Designing a minibinder against UPF0237 protein CPE1496

The binder covers a surface of UPF0237 protein CPE1496 where a helix lies beside the exposed edge of a beta sheet, with hydrophobic side chains between them. The starting design, an 88-residue minibinder, sets its second helix against these side chains and its second strand along the sheet edge. Every structure and binding outcome here comes from computer prediction, not measurement.

Target sequence: MNAVITVVGKDKVGIIHGVSGILNENNVNILNISQTIMDGYFTMIMLTDISNSTKDISSLKEIFKEFSLKNSLDISVQHEDIFNSMHRI

Starting binder sequence: SDDEEAALAARVNRLVDRIRRALETEDEVVVRFRIPAGRVPASGLVLKLLAGLVRLNYDVDIDLERVEDDDDGEPYYDAEARVRRARR

The two are predicted to dock like this:
């Protein structure tokens, strides 16, 4: 089971360390990272494998919500299937 | 250990420097490397490399494929990083 994590914010290095720490603590594997800087904003999309995660996706969403509020970030966590359906016309 | 951390940092710095120099003349650089499988590929080399490249305002795509052990060794991730100057 895969989840897509999207991150937007101004703090580039702090975002990377914080997100990576959360994934590591919950045994979430990264499959792909796509990252760019757009108009001074760090933007990142990660495809992750949550099959061996210690938390379900609802719990991961809450963890990332707390992290995003503390750091003034925009973070979303979605099942891969839901993410793909949102990109249809 | 301190020696392992220093070796990792040196490897990351060499990769970043090589990428930076190649991007002086190329539009995109592709680098391939292997990392020993740990619990999460986000620790160690991948994290440090991503941070170093982002600090230089590069756009970075990293793909990781887990390779199961077929010898006495541990599993590995085959990693590919595609790096280019950020578009502004």
């Amino acid at each position: 089971m895969n989840a897509v994590i999207t991150v937007v914010g101004k703090d580039k290095v702090g975002i990377i360390h914080g997100v990576s720490g959360i994934l590591n603590e919950n045994n979430v594997n990264i499959l792909n990272i796509s990252q760019t800087i757009m108009d001074g904003y760090f933007t990142m999309i990660m495809l992750t494998d949550i099959s061996n995660s210690t938390k379900d996706i609802s719990s991961l969403k809450e963890i990332f919500k707390e992290f995003s509020l503390k750091n003034s970030l925009d973070i979303s966590v979605q099942h891969e299937d839901i993410f793909n359906s949102m990109h249809r016309i | 250990s301190d020696d392992e951390e220093a070796a990792l940092a040196a490897r990351v710095n060499r990769l970043v420097d090589r990428i930076r120099r190649a991007l002086e003349t190329e539009d995109e650089v592709v680098v391939r490397f292997r990392i020993p499988a740990g619990r999460v590929p986000a620790s160690g080399l991948v994290l440090k490399l991503l941070a170093g490249l982002v600090r230089l305002n590069y756009d970075v795509d990293i793909d990781l494929e887990r390779v199961e052990d077929d010898d006495d060794g541990e599993p590995y991730y085959d990693a590919e990083a595609r790096v280019r100057r950020a578009r502004r």

Each step makes one or more replacements in the template, the best binder so far.

Q: What happens with V to A at position 54, in the binder's second helix?

A: Predicted affinity is lower, so the template keeps valine. V54 rests against target K12, I16, Q35 and F42, while the alanine variant cannot be placed reliably. Removing two methyl groups probably leaves this patch underfilled in the present setting.

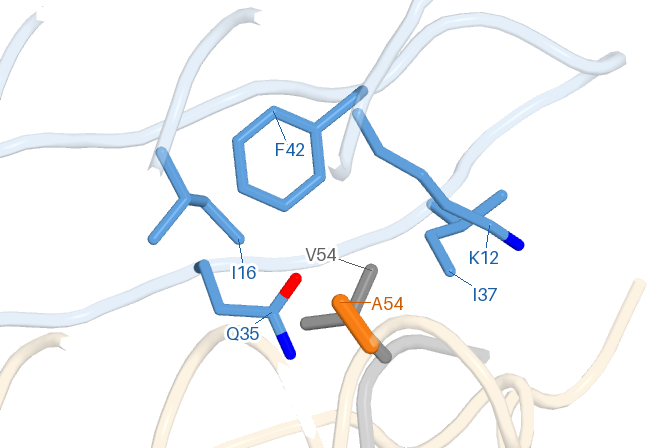
V to A at position 54, with the old side chain gray, the new one orange, and target K12, I16, Q35, I37 and F42 blue. Here and below, any dashes link polar atoms that lie close in one sampled model; the text goes by what most predictions agree on, which may be fewer bonds.

Q: How does R to H at position 55, the next helix residue, fare?

A: It is expected to hurt and is dropped. R55 only grazes target V13, yet with histidine the binder has no dependable pose. So faint a contact does not explain the loss.

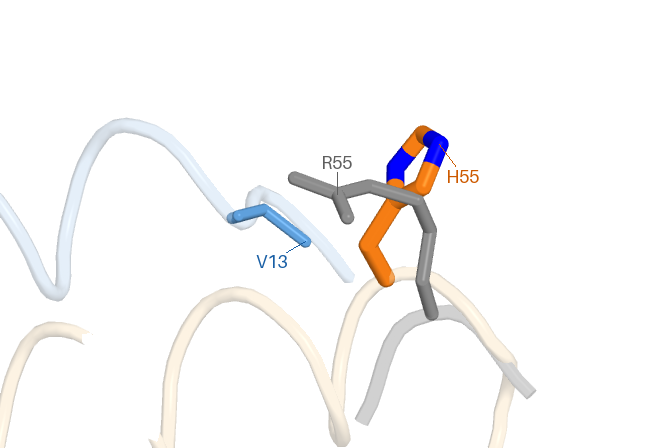
R to H at position 55, beside target V13.

Q: What follows from R to E at loop position 39 together with D to N at strand position 61?

A: Predicted binding is about the same, and neither is kept. Position 39 loses a marginal touch with target N29. D61 lies against target S34 and hydrogen bonds to it, whereas N61 bonds to the backbone of target I33. Binder A51 also takes over from L47 in packing on target I16. These exchanges may offset one another.

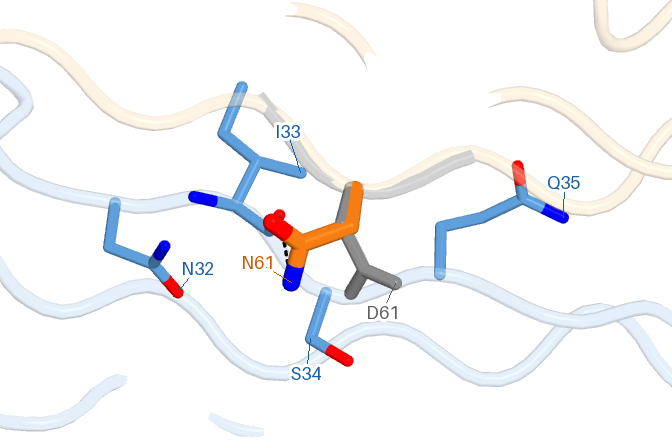
D to N at position 61, near target N32, I33, S34 and Q35.

Q: What does D to S at position 63, in the second strand, do?

A: It is predicted to strengthen binding, and S63 enters the template. The aspartate hydrogen bonds to target N32, while serine just brushes target L31 and N32. The contacts do not account for the gain, though shedding a charge that is costly to bury could contribute.

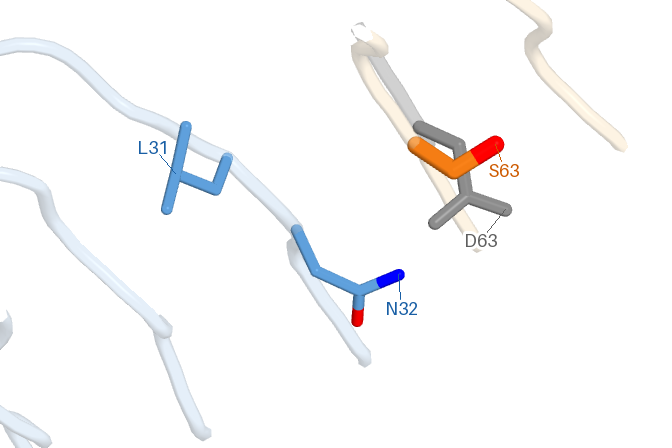
D to S at position 63, opposite target L31 and N32.

Q: How does the helix take L to I at position 50 plus R to A at position 55?

A: The pair scores far below the template and is discarded. L50 nestles among target I16, I33 and Q35, and R55 skims target V13, but the variant has no trustworthy pose. Isoleucine branches closer to the backbone and may fit awkwardly, although either replacement could be responsible.

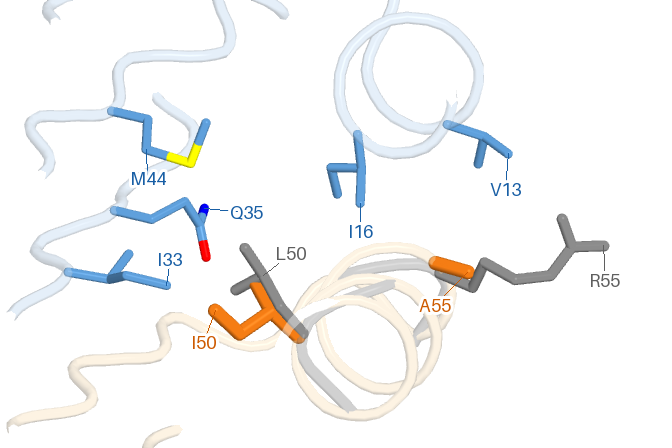
L to I at position 50 and R to A at position 55, laid onto the earlier design's pose near target V13, I16, I33, Q35 and M44.

Q: What comes of L to F at position 64, in the second strand?

A: Predicted affinity is far lower, and leucine stays. L64 pairs backbone to backbone with target L31, and with phenylalanine the binder's placement becomes uncertain. Both residues offer the same backbone groups, so the bulky ring presumably disturbs the pairing or the binder's own fold.

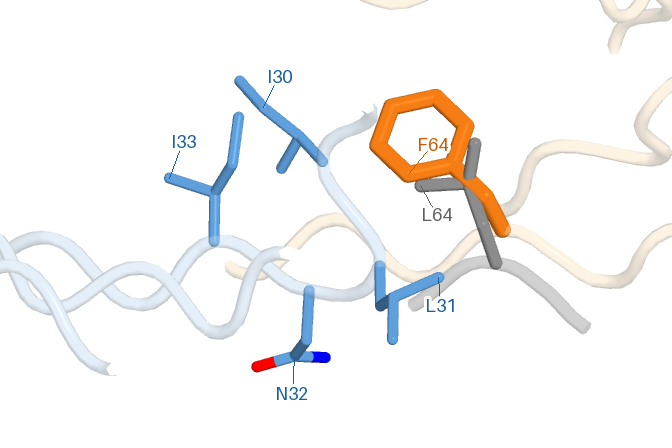
L to F at position 64, beside target I30, L31, N32 and I33.

Q: What is the effect of V to G at helix position 54?

A: This is a poorer predicted binder and is set aside. Glycine swaps valine's packing on target K12, I16, Q35 and F42 for a backbone hydrogen bond to K12. Binder V46 reaches target I33, but the binder's strand suffers: D59 and V60 lose hydrogen bonds to target I37 and Q35, and I62 stops packing on target I33. Removing the side chain seems to shift the whole interface.

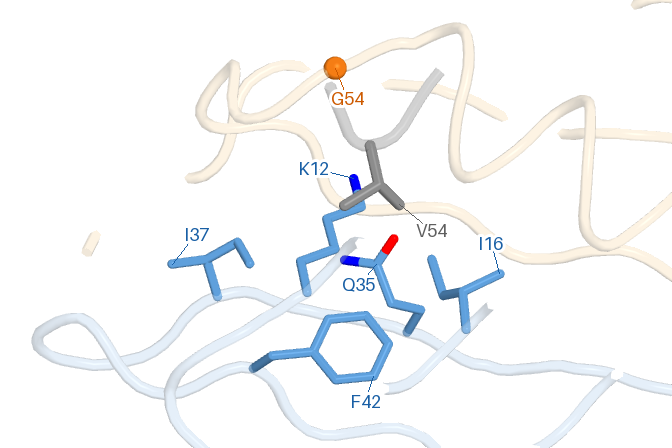
V to G at position 54, among target K12, I16, Q35, I37 and F42.

Q: And D to Y at position 59, in the second strand?

A: Binding is predicted to weaken, so the template is unchanged. D59 lies against target T36 and hydrogen bonds both to it and to the backbone of target I37. Tyrosine keeps only the packing, probably because its hydroxyl sits too far out to replace a short polar group.

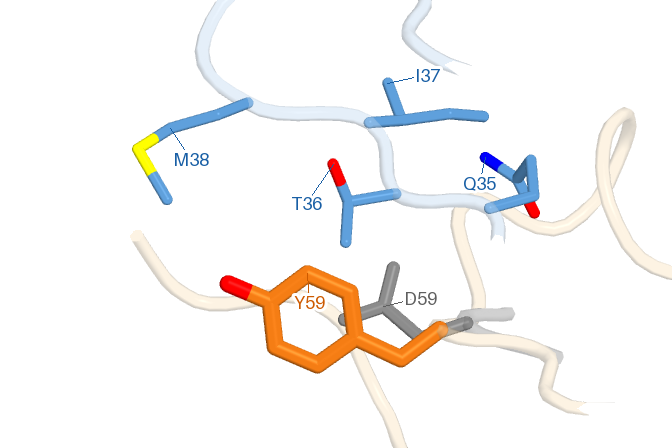
D to Y at position 59, facing target Q35, T36, I37 and M38.

Q: What results from L to T at position 47 with L to V at position 50, both in the helix?

A: The variant scores far below the template, and neither replacement is retained. L47 covers target S20 and I30, and L50 covers target I16, I33 and Q35. With both shortened, no convincing pose emerges. Lost hydrophobic bulk is a plausible cause, but this step alone cannot divide the blame.

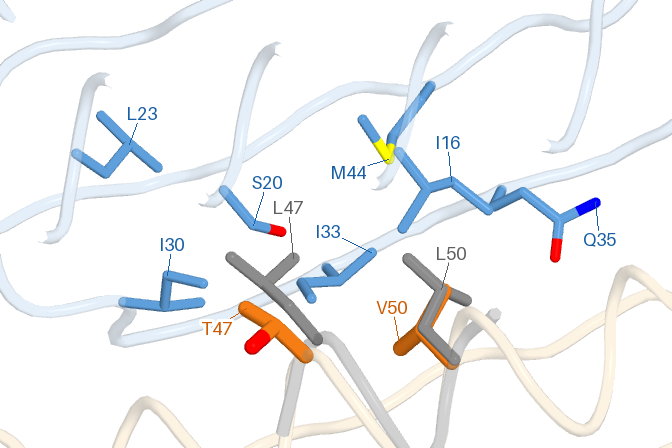
L to T at position 47 and L to V at position 50, against target I16, S20, L23, I30, I33, Q35 and M44.

Q: How does S to T at helix position 43 compare?

A: Predicted affinity is lower, and serine remains. Both residues touch target I30 and hydrogen bond to the backbone of target V28, and threonine also meets target L23. The contacts leave the loss unexplained, though threonine's branching may sit less comfortably in the helix.

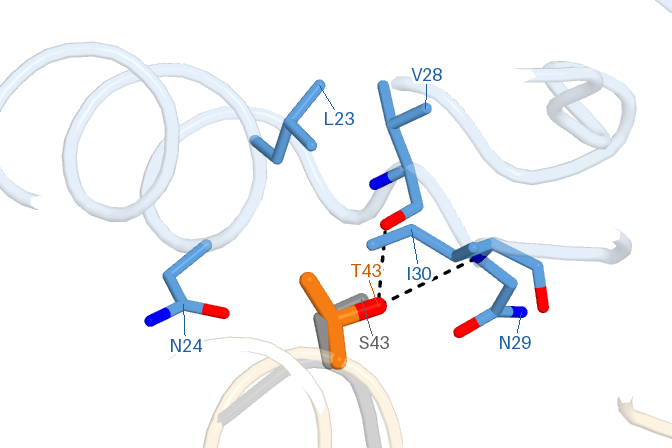
S to T at position 43, near target L23, N24, V28, N29 and I30.

Q: What about L to D at strand position 64?

A: It is expected to hurt greatly and is not adopted. The template's backbone pairing with target L31 gives way to an unresolved pose. Aspartate is charged and a poor strand former, and together with the phenylalanine result this suggests that both leucine's shape and its hydrophobicity matter.

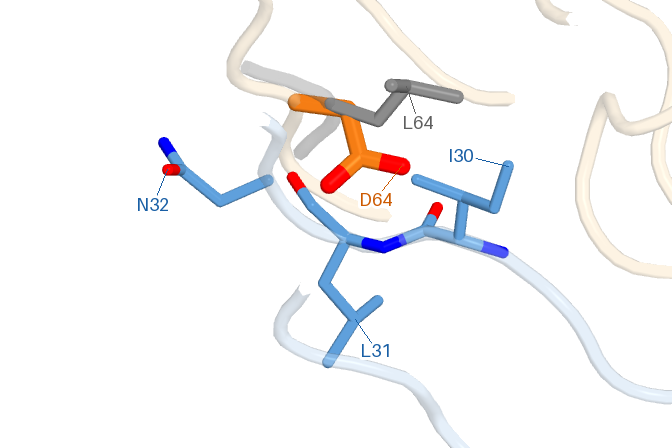
L to D at position 64, laid onto the earlier design's pose beside target I30, L31 and N32.

Q: What does L to V at helix position 50 do by itself?

A: Predicted affinity is essentially unchanged, and the template keeps leucine. Where L50 presses on target I16, I33 and Q35, valine only skims these and M44. Neighbours appear to compensate: binder V46 replaces I62 in packing on target I33, and binder V60 settles on target Q35. The earlier large loss therefore points to T47, alone or combined with V50.

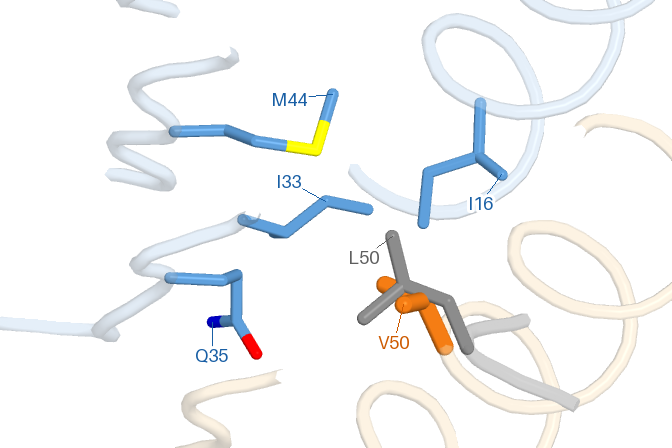
L to V at position 50, among target I16, I33, Q35 and M44.

Q: How does D to N at strand position 59 turn out?

A: It scores above the template, and N59 is carried forward. Asparagine gives up the hydrogen bond to target T36 but still lies against it and still bonds to the backbone of target I37. Since tyrosine lost that backbone bond, the site seems to favor a compact polar group that preserves it, ideally without a charge.

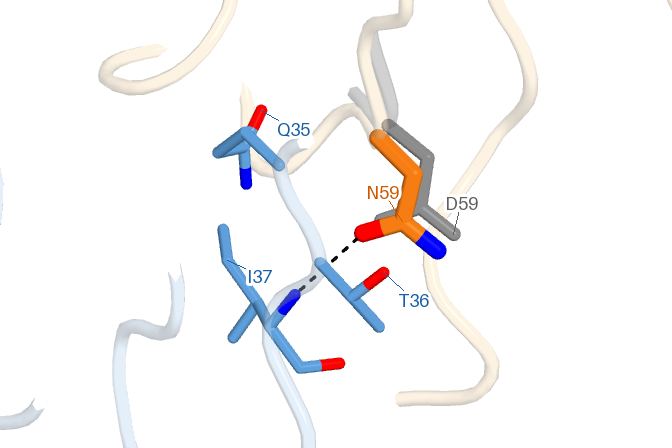
D to N at position 59, facing target Q35, T36 and I37.

Q: What changes with D to E at strand position 61?

A: Predicted binding holds about level, so aspartate stays. The longer glutamate still rests on target S34 but no longer hydrogen bonds to it, and binder I62 loses its packing on target I33. That hydrogen bond appears dispensable.

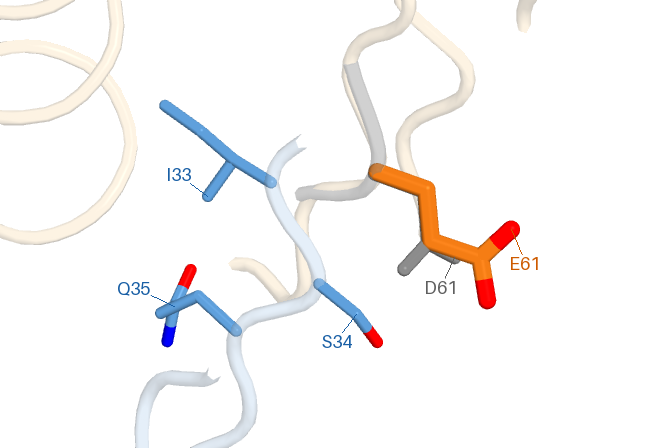
D to E at position 61, opposite target I33, S34 and Q35.

Q: What is the result of S to N at helix position 43?

A: The variant is a better predicted binder and becomes the template. In the preceding template, S43 simply touches target I30. Asparagine keeps that contact and hydrogen bonds to the backbone of target V28 and I30. Its amide can both donate and accept, and probably reaches backbone groups that the shorter serine and threonine cannot bridge.

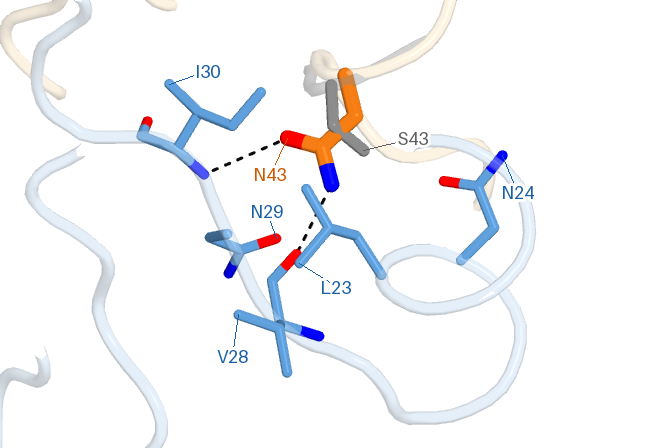
S to N at position 43, near target L23, N24, V28, N29 and I30.

Q: What happens with L to A at helix position 50 plus R to K at loop position 87?

A: Predicted affinity is far lower, and both are dropped. Of leucine's target partners I16, I33 and Q35, alanine retains only a faint touch on Q35. Binder V46 and L47 move onto target I33, V54 shifts from target I16 to I37, and V60 loses a backbone hydrogen bond to target Q35. Neither residue at 87 has a lasting target contact, so a cavity at 50 is the likelier cause, though it is not tested alone.

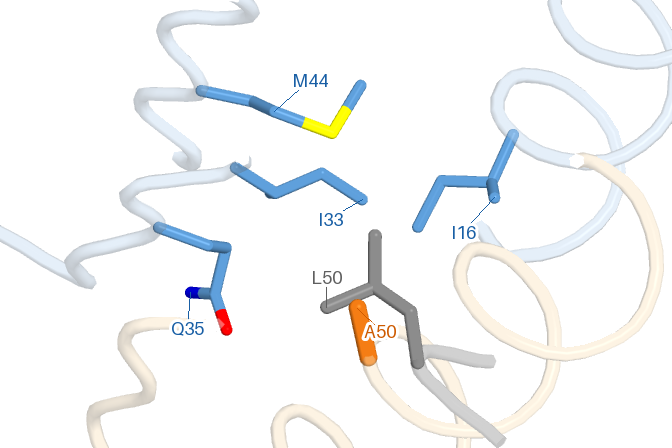
L to A at position 50, among target I16, I33, Q35 and M44.

Q: How do L to V at position 50 and V to A at position 54 behave together in the helix?

A: The pair is predicted to strengthen binding, and both join the template. Position 50 trades target I16 for F42 while keeping I33 and Q35. Position 54 keeps target F42 and moves from K12, I16 and Q35 to V13 and I37. Binder N43, V46 and L47 gain packing on target L23, I33 and V19, respectively, although V60 loses a backbone hydrogen bond to target Q35. On earlier templates, V50 alone was neutral and A54 alone unfavorable. Shrinking both, a helical turn apart, may let the helix settle differently against the target.

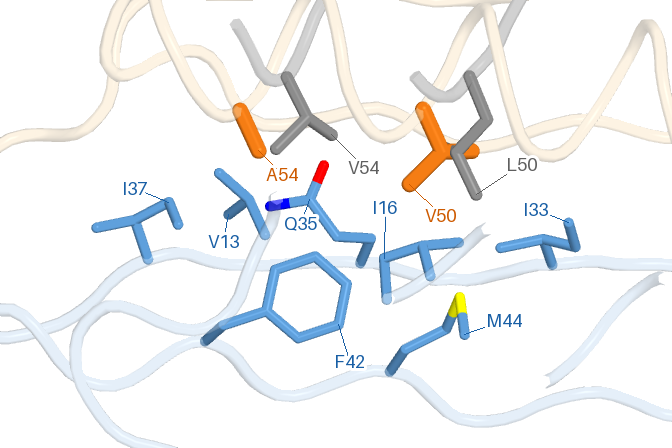
L to V at position 50 and V to A at position 54, against target V13, I16, I33, Q35, I37, F42 and M44.

Q: What follows from V to I at helix position 50?

A: It scores below the template, which keeps valine. Isoleucine meets the same target residues, I33, Q35 and F42, but binder A54 loses touch with target V13 and I37. The extra carbon may prop that part of the helix away.

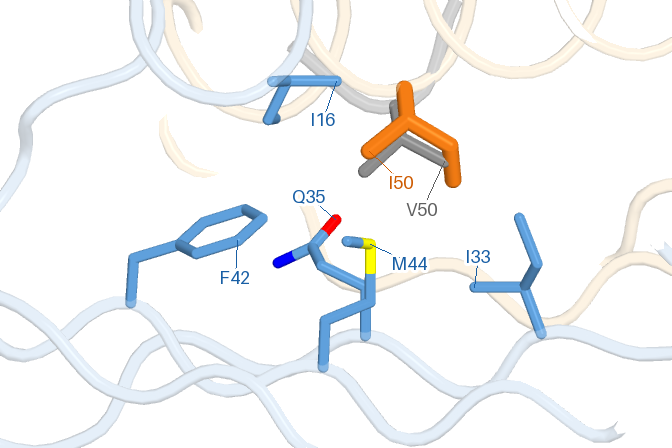
V to I at position 50, among target I16, I33, Q35, F42 and M44.

Q: What does L to F at helix position 47 bring?

A: Predicted affinity is lower, and leucine is retained. Both side chains cover target V19, S20 and I30, and the ring trades target M44 for I16, L23 and M46. Binder V50 gains target I16 and binder N57 hydrogen bonds to target K12, but N43, V50 and A54 lose target L23, F42 and V13, respectively. The ring seems to win its contacts by displacing its neighbours.

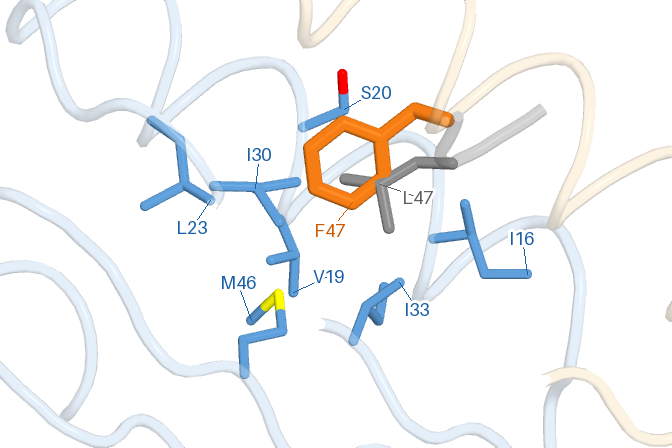
L to F at position 47, against target I16, V19, S20, L23, I30, I33 and M46.

The best design overall has a confidently modelled interface and far higher predicted affinity than the start. It carries S to N at position 43, L to V at 50, V to A at 54, D to N at 59 and D to S at 63.

Final binder sequence: SDDEEAALAARVNRLVDRIRRALETEDEVVVRFRIPAGRVPANGLVLKLVAGLARLNYNVDISLERVEDDDDGEPYYDAEARVRRARR

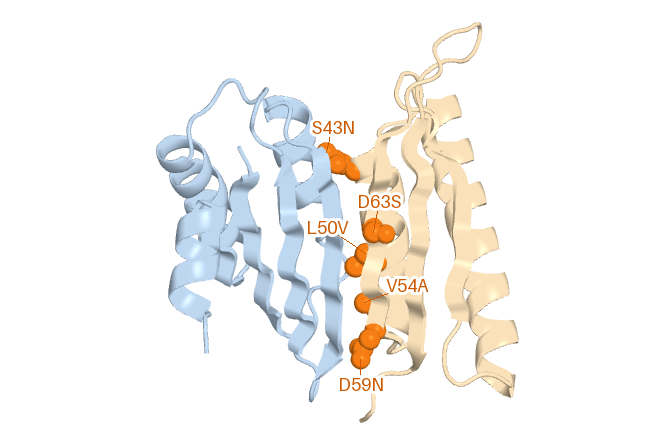
The whole final complex, with the target pale blue, the binder pale orange and side chains that differ from the start as orange spheres.

For this target, the predictions favor a snugly fitted helix beside a paired strand. On the binder's helix, they favor asparagine at 43, hydrogen bonding to target N24 and the backbone of V28 and I30, and leucine at 47, covering target V19, S20, I30 and M44. Binder V46 rests on target I33, and the small hydrophobic pair V50 and A54, best introduced together, covers target V13, I33, Q35, I37 and F42.

On the binder's strand, V60, I62 and L64 pair with the backbone of target Q35, I33 and L31. The predictions prefer leucine at 64 and compact, neutral polar residues at 59 and 63, while 61 is more tolerant. They disfavor aromatic rings at 47, 59 and 64, aspartate at 64, threonine at 43, isoleucine at 50, glycine at 54 and histidine at 55, and probably also threonine at 47 and alanine at 50.